The starting design is an 87-residue helical minibinder directed at a HIRAN domain-containing protein from Mortierellaceae.

Target sequence: MKQAGPPTIPKSIKRFISIDYYDKLDAAGKEIYLKGVKDAVEKLDEMAENILVDKYTSLNLAPFAMDITFVGMQFRGRHAFRESDVVTLERDFLNEYDEYAVKVLVEKGGQKVHVAYVTKDDAKALRRYRDFEKAPLQFLKIFPQSARYRITIQ

Starting design: SKKKLFKKRRKLVKLLLYSFEHYSFLVQKGLNSKKAKKEVEKVLKEVSKVFSPSEKIELYAQIYNQFLENGDKENADRFSKLIEEYQ

The two are predicted to dock like this:
């Protein structure tokens, strides 16, 4: 009966491991090496996503659209969204509960006023698109405690 | 399809980053890097099949900036040289 090889090397990083180098390390060294490779792969995945969100790796994609929902207006002055509103999105990197939170700003008298948040699920979907803050927004409809817009990302 | 092309490009960008990082590690440790170098060359050829020359220059410039921001000067230099080959 053939046994699997010696390592507990995760499949996700196996092809980026030098087995010859790994085999020469003691147990502590093996752990450090594997952690280092895992951390590097995670960093490279982040780099790849940043690059893919930039416009040139998606140049051949048509603009895609998704419907997103704004909530929380009842806590921020009860703004009633209208088609005529000039709406922009802004990442709220300093949000203590959700670093990926997205603020909804409405232009009032030449100032941008924070009136709502994008829902957590929609904000999570947007996080991978670096330029979503510049993307056009189209008013769709309003509900008692939410508003629905279409965002088109190029 | 456009979705299929995007998935292919995403896979290649990841593979490009992974192959350079692995190759750089082996070189830095003084280990046998011939196989890793051949993998880098293979991935670069695949990138050329999917990205136009102008798209490649922009891609390589973005990778260069990312490696610089992360303090990986060796890989940043490798991508700088790739960009120079197109100028």
């Amino acid at each position: 009966m053939k046994q699997a090889g010696p390592p507990t090397i995760p499949k996700s990083i196996k092809r980026f491991i030098s087995i010859d180098y790994y085999d020469k390390l003691d147990a502590a060294g093996k752990e450090i090496y594997l952690k280092g490779v895992k951390d590097a792969v995670e960093k490279l995945d982040e780099m790849a996503e940043n690059i893919l969100v930039d416009k040139y790796t998606s140049l051949n994609l048509a603009p895609f659209a998704m419907d997103i929902t704004f909530v929380g207006m009842q806590f921020r002055g009860r703004h009633a969204f209208r088609e005529s509103d000039v709406v922009t999105l802004e990442r709220d990197f300093l949000n203590e509960y959700d670093e990926y939170a997205v603020k909804v700003l409405v232009e009032k008298g030449g100032q941008k006023v924070h009136v709502a948040y994008v829902t957590k699920d929609d904000a999570k979907a947007l996080r991978r698109y670096r330029d979503f803050e510049k993307a056009p927004l189209q008013f769709l409809k309003i509900f008692p405690q939410s508003a629905r817009y279409r965002i088109t990302i190029q | 399809s456009k979705k299929k092309l995007f998935k292919k490009r995403r896979k290649l960008v990841k593979l490009l980053l992974y192959s350079f990082e692995h190759y750089s590690f082996l070189v830095q440790k003084g280990l046998n890097s011939k196989k890793a170098k051949k993998e880098v060359e293979k991935v670069l050829k695949e990138v050329s099949k999917v990205f136009s020359p102008s798209e490649k220059i922009e891609l390589y410039a973005q990778i260069y900036n990312q490696f610089l921001e992360n303090g990986d000067k060796e890989n940043a230099d490798r991508f700088s040289k790739l960009i120079e080959e197109y100028q």

The binder's first and third helices lie against a target helix bearing Leu44, Met47, Ala48, Ile51 and Leu52. Salt bridges flank this nonpolar strip, and the first helix continues toward the target's Phe16, Tyr21 and Tyr33. All structures and binding outcomes here are predictions, not measurements. Each trial alters the parent sequence, meaning the best design so far.

## Trial 1: position 21

Problem: Binder Glu21 rests against target Leu44. What does Glu21 to Leu do?

Solution: The modelled interface deteriorates, and the parent sequence stays. The variant has no reliable pose, so contacts cannot explain why a nonpolar replacement fails beside a leucine.

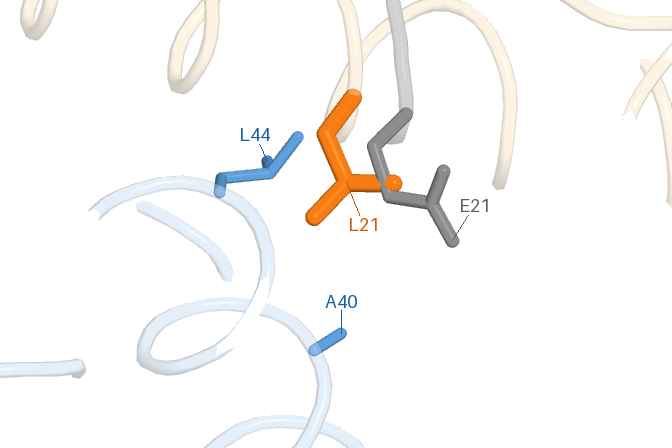
Glu21 to Leu near target Ala40 and Leu44, with the old side chain gray, the new one orange and target residues blue. Each close-up shows one of several predicted models, with close polar atoms joined by dashes; the text counts only contacts that most of the models share.

## Trial 2: positions 14 and 39

Problem: Binder Lys14 touches target Ala48 and pairs with Glu49, while binder Glu39 pairs with target Arg15. What follows from Lys14 to Pro with Glu39 to Arg?

Solution: The pair is expected to hurt greatly and is dropped. No convincing complex emerges. Proline may disrupt the helix and arginine may repel Arg15, but their effects cannot be separated.

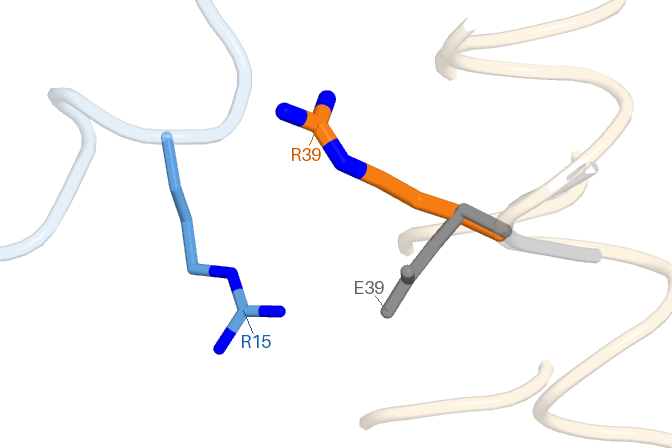
Glu39 to Arg near target Arg15, overlaid on the parent's pose.

## Trial 3: position 59

Problem: Binder Leu59 touches target Tyr56 and hydrogen-bonds to it through the backbone. How does Leu59 to Ile fare?

Solution: It is a poorer predicted binder and is discarded. Its placement is uncertain; isoleucine's branching close to the backbone may suit this helical site less well.

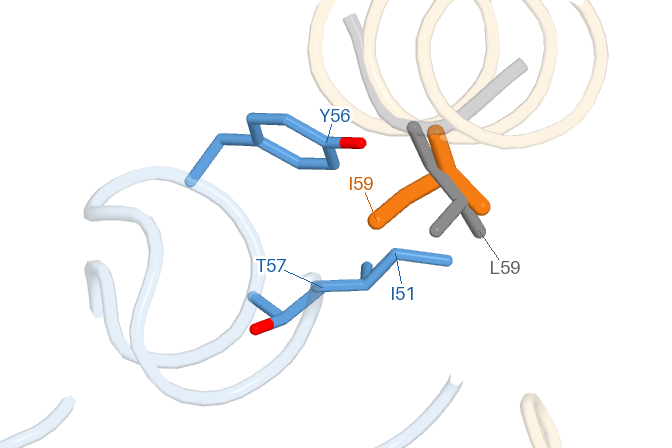
Leu59 to Ile near target Ile51, Tyr56 and Thr57, overlaid on the parent's pose.

## Trial 4: position 21

Problem: With binder Glu21 still against target Leu44, what about Glu21 to Ile?

Solution: The variant is inferior by the score, lacks a dependable pose and is set aside. Together with the leucine result, this suggests that nonpolar character alone is insufficient here.

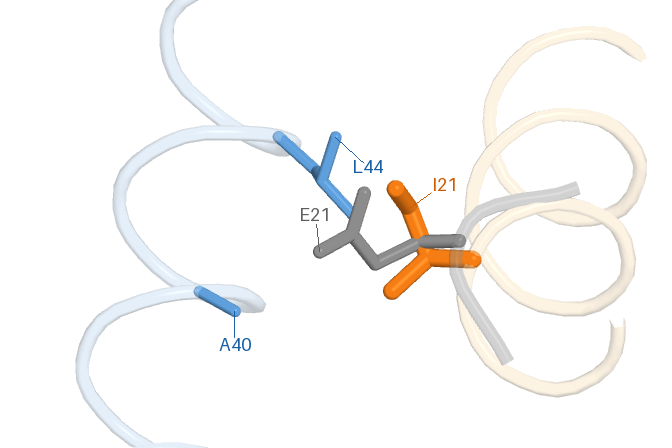
Glu21 to Ile near target Ala40 and Leu44, overlaid on the parent's pose.

## Trial 5: position 9

Problem: Binder Arg9 only grazes target Tyr56 and Leu59. What does Arg9 to Tyr change?

Solution: The modelled interface improves, and Tyr9 joins the parent sequence. It lies against target Lys55, and binder Phe6 gains contact with target Leu59, although binder Lys14 loses its salt bridge. A ring probably suits the lysine's hydrocarbon stem better than another positive side chain does.

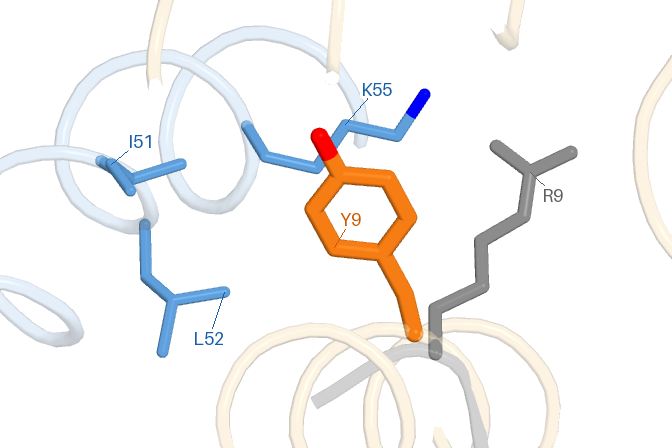
Arg9 to Tyr near target Ile51, Leu52 and Lys55, with the old binder overlaid on the new pose.

## Trial 6: position 62

Problem: Binder Gln62 leans on target Ile51. What happens with Gln62 to Asp?

Solution: A much poorer predicted binder results, and Gln62 stays. With no trustworthy pose, one can only infer that short, charged aspartate covers Ile51 poorly and may repel target Asp54.

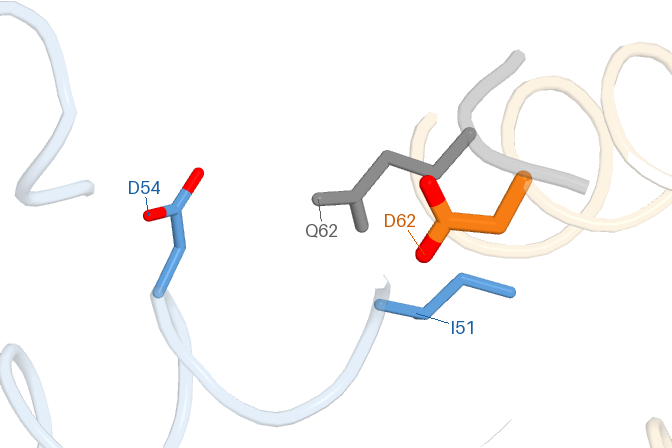
Gln62 to Asp near target Ile51 and Asp54, overlaid on the parent's pose.

## Trial 7: positions 6 and 13

Problem: Binder Phe6 touches target Leu52, Tyr56, Leu59 and Leu61; binder Val13 touches target Ala48, Ile51 and Leu52. How does Phe6 to Leu with Val13 to Glu fare?

Solution: The modelled interface deteriorates sharply, leaving no credible pose, and neither replacement is kept. Burying glutamate against the nonpolar strip is a plausible cause, though this trial does not isolate it.

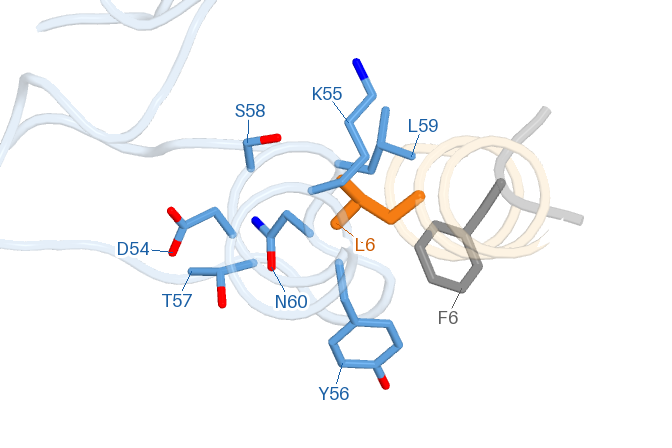
Phe6 to Leu near target Lys55, Tyr56 and Leu59, overlaid on the parent's pose.

## Trial 8: position 22

Problem: Binder His22 touches target Phe16 and Ile17 and hydrogen-bonds to the Phe16 backbone. What does His22 to Trp do?

Solution: The prediction is about level, so His22 remains. Tryptophan keeps only the packing against Phe16. Binder Lys29 gains contact with target Tyr21 while contacts with target Val41 and Ile51 are lost elsewhere, so gains and losses may cancel.

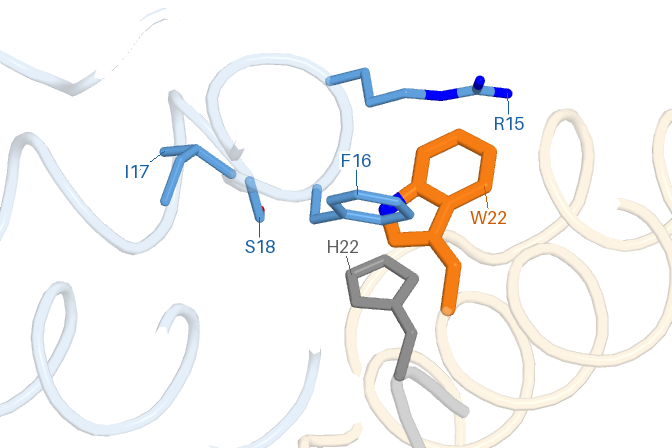
His22 to Trp near target Arg15, Phe16, Ile17 and Ser18.

## Trial 9: position 86

Problem: Binder Tyr86, in the fourth helix, has no lasting target contact. Does Tyr86 to Phe matter?

Solution: Predicted binding is essentially unchanged, and the parent sequence stands. Phenylalanine also stays clear of the target, which probably explains the indifference.

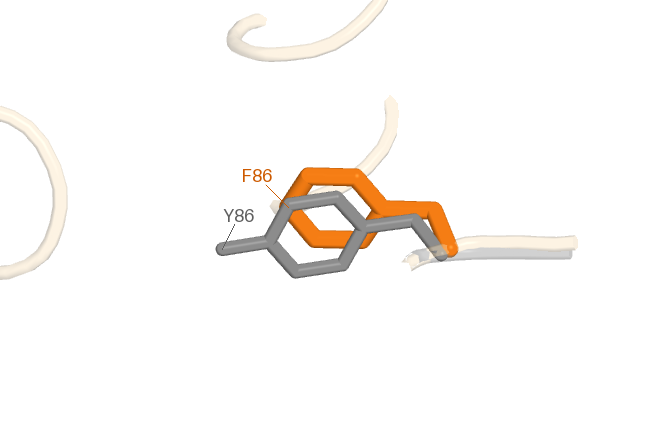
Tyr86 to Phe, with no target residue close enough to draw.

## Trial 10: positions 21 and 70

Problem: Binder Glu21 touches target Leu44, and binder Asn70 touches target Lys43. What comes of Glu21 to Tyr with Asn70 to Tyr?

Solution: This variant is superior by the score, and both replacements carry forward. Binder Tyr21 spans target Phe16, Ala40 and Leu44, while Tyr70 covers target Met47 and hydrogen-bonds to Glu46. The added coverage seemingly outweighs lost salt bridges to target Arg15 and Glu49. A ring at 21 may reach farther than leucine or isoleucine could, but neither tyrosine can be credited alone.

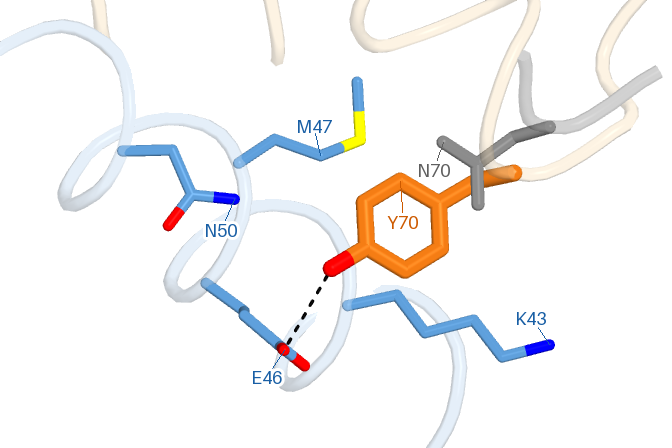
Asn70 to Tyr near target Lys43, Glu46, Met47 and Asn50.

## Trial 11: position 18

Problem: Binder Tyr18 touches target Arg15, Phe16 and Leu44 and hydrogen-bonds to Asp45. What is the effect of Tyr18 to His?

Solution: The replacement is expected to hurt and is not adopted. Histidine keeps the hydrogen bond and the contacts with Phe16 and Leu44 but loses Arg15, suggesting that ring size matters. Binder Lys2 also loses a hydrogen bond, while Arg10 regains its salt bridge.

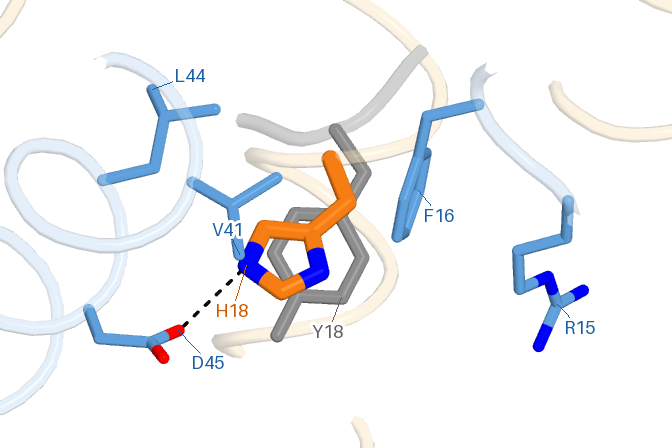
Tyr18 to His near target Arg15, Phe16, Leu44 and Asp45.

## Trial 12: positions 10 and 18

Problem: Binder Arg10 touches target Leu52, and Tyr18 sits among target Arg15, Phe16, Leu44 and Asp45. How does Arg10 to Tyr with Tyr18 to Ala fare?

Solution: The variant is far inferior by the score and is abandoned. Tyr10 still meets Leu52, but Ala18 touches only Phe16, and binder Lys14 now pairs with Asp45. Given the histidine result, losing the large ring is the likelier cause, though Tyr10 may contribute.

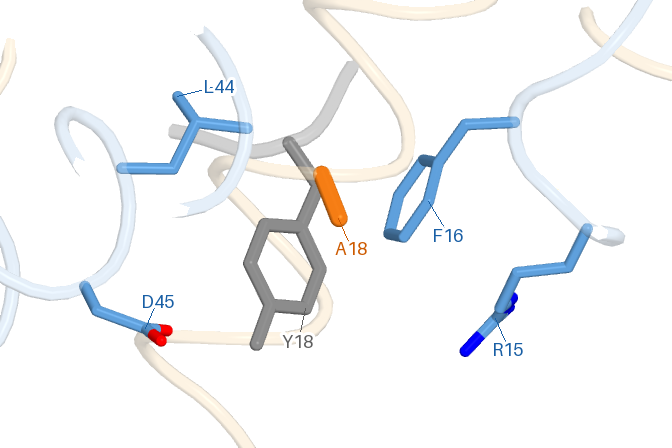
Tyr18 to Ala near target Arg15, Phe16, Leu44 and Asp45.

## Trial 13: position 2

Problem: Binder Lys2 hydrogen-bonds to the backbone of target Leu59. What does Lys2 to Trp bring?

Solution: The modelled interface holds about steady, and Lys2 is retained. Tryptophan merely brushes target Arg128, and binder Phe6 loses contact with Leu59. These peripheral contacts apparently count for little.

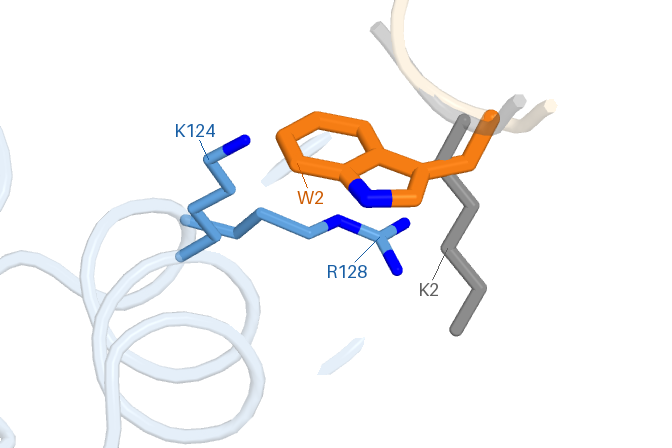
Lys2 to Trp near target Lys124 and Arg128, with the old binder overlaid on the new pose.

## Trial 14: position 14

Problem: Binder Lys14 now makes only slight contact with target Ala48. What follows from Lys14 to Tyr?

Solution: The result is a better predicted binder and becomes the parent sequence. Tyr14 lies over target Asp45 and Ala48 and hydrogen-bonds to Glu49, although binder His22 loses its hydrogen bond. The ring probably covers surface left open by the small alanine while its hydroxyl serves the acidic edge.

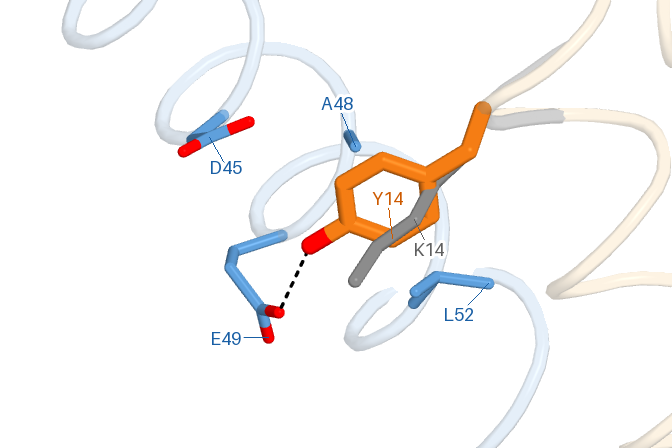
Lys14 to Tyr near target Asp45, Ala48, Glu49 and Leu52, with the old binder overlaid on the new pose.

## Trial 15: position 67

Problem: Binder Phe67 sits against target Met47. What does Phe67 to Tyr do?

Solution: The modelled interface deteriorates severely, so Phe67 stays. The variant finds no reliable pose; perhaps this nonpolar site offers the hydroxyl neither room nor a partner.

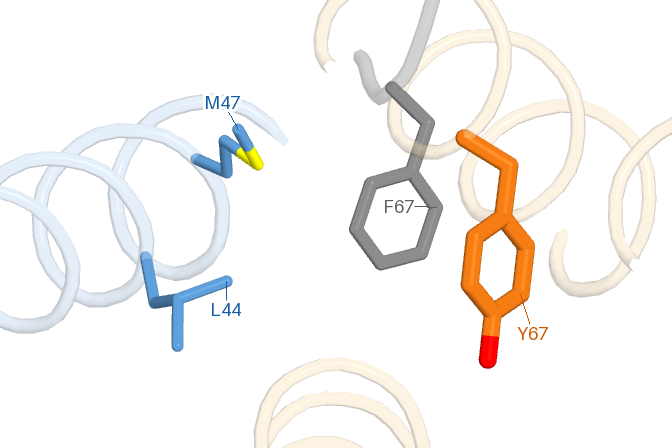
Phe67 to Tyr near target Leu44 and Met47, overlaid on the parent's pose.

## Trial 16: position 6

Problem: Binder Phe6 touches target Leu52, Lys55, Tyr56 and Leu59. What does Phe6 to Leu do alone?

Solution: It neither helps nor hurts appreciably in the prediction and is not kept. Leucine touches only Tyr56, while binder Arg10 regains its salt bridge to target Glu49. This tolerance points to Val13 to Glu as the trouble in trial 7, although the parent sequence has changed since then.

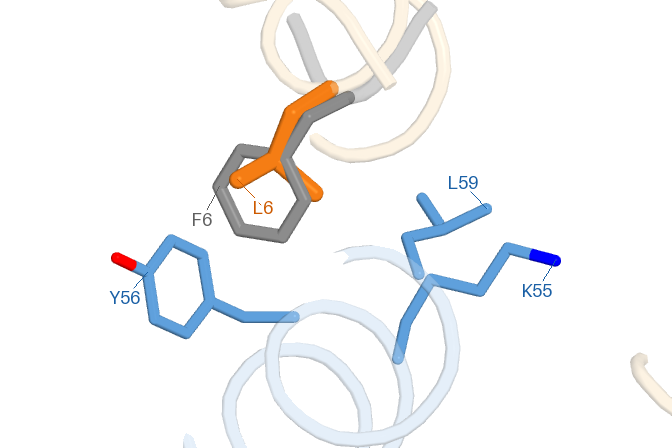
Phe6 to Leu near target Lys55, Tyr56 and Leu59, with the old binder overlaid on the new pose.

## What the target asks of a binder

The best design comes from trial 14 and carries new tyrosines at positions 9, 14, 21 and 70. It is a far better predicted binder than the start, with a confidently modelled interface.

Final design: SKKKLFKKYRKLVYLLLYSFYHYSFLVQKGLNSKKAKKEVEKVLKEVSKVFSPSEKIELYAQIYNQFLEYGDKENADRFSKLIEEYQ

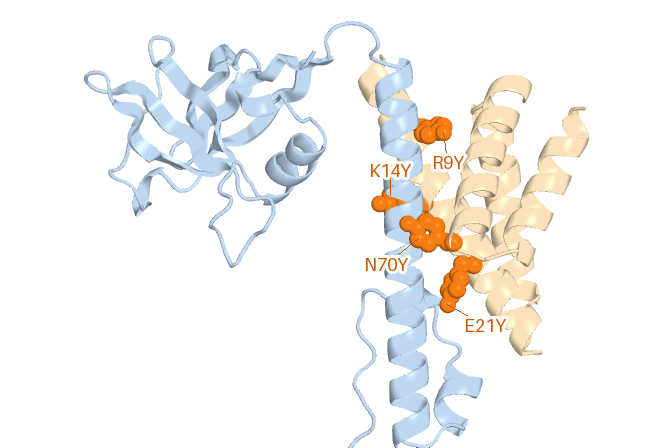
The final complex, with the target pale blue, the binder pale orange and the side chains that differ from the start as orange spheres.

The predictions favor nonpolar side chains against the target's strip from Leu44 to Leu52, supplied by binder Val13, Leu17 and Phe67, with neutral Gln62 over target Ile51. Along the margins they favor tyrosines, which can combine packing with hydrogen bonding: binder Tyr14, Tyr18 and Tyr70 bond to target Glu49, Asp45 and Glu46, respectively. Binder Tyr9 covers target Lys55, and binder Tyr21 reaches target Phe16, though the evidence for positions 21 and 70 is joint. The starting salt bridges appear dispensable, and binder positions 2, 6, 22 and 86 tolerate the single replacements tried.

The predictions disfavor acidic side chains facing the nonpolar strip, a smaller residue at binder position 18, a hydroxyl at 67, isoleucine at 59, and leucine or isoleucine at 21. Proline at 14 and charge reversal at 39 are disfavored as a pair.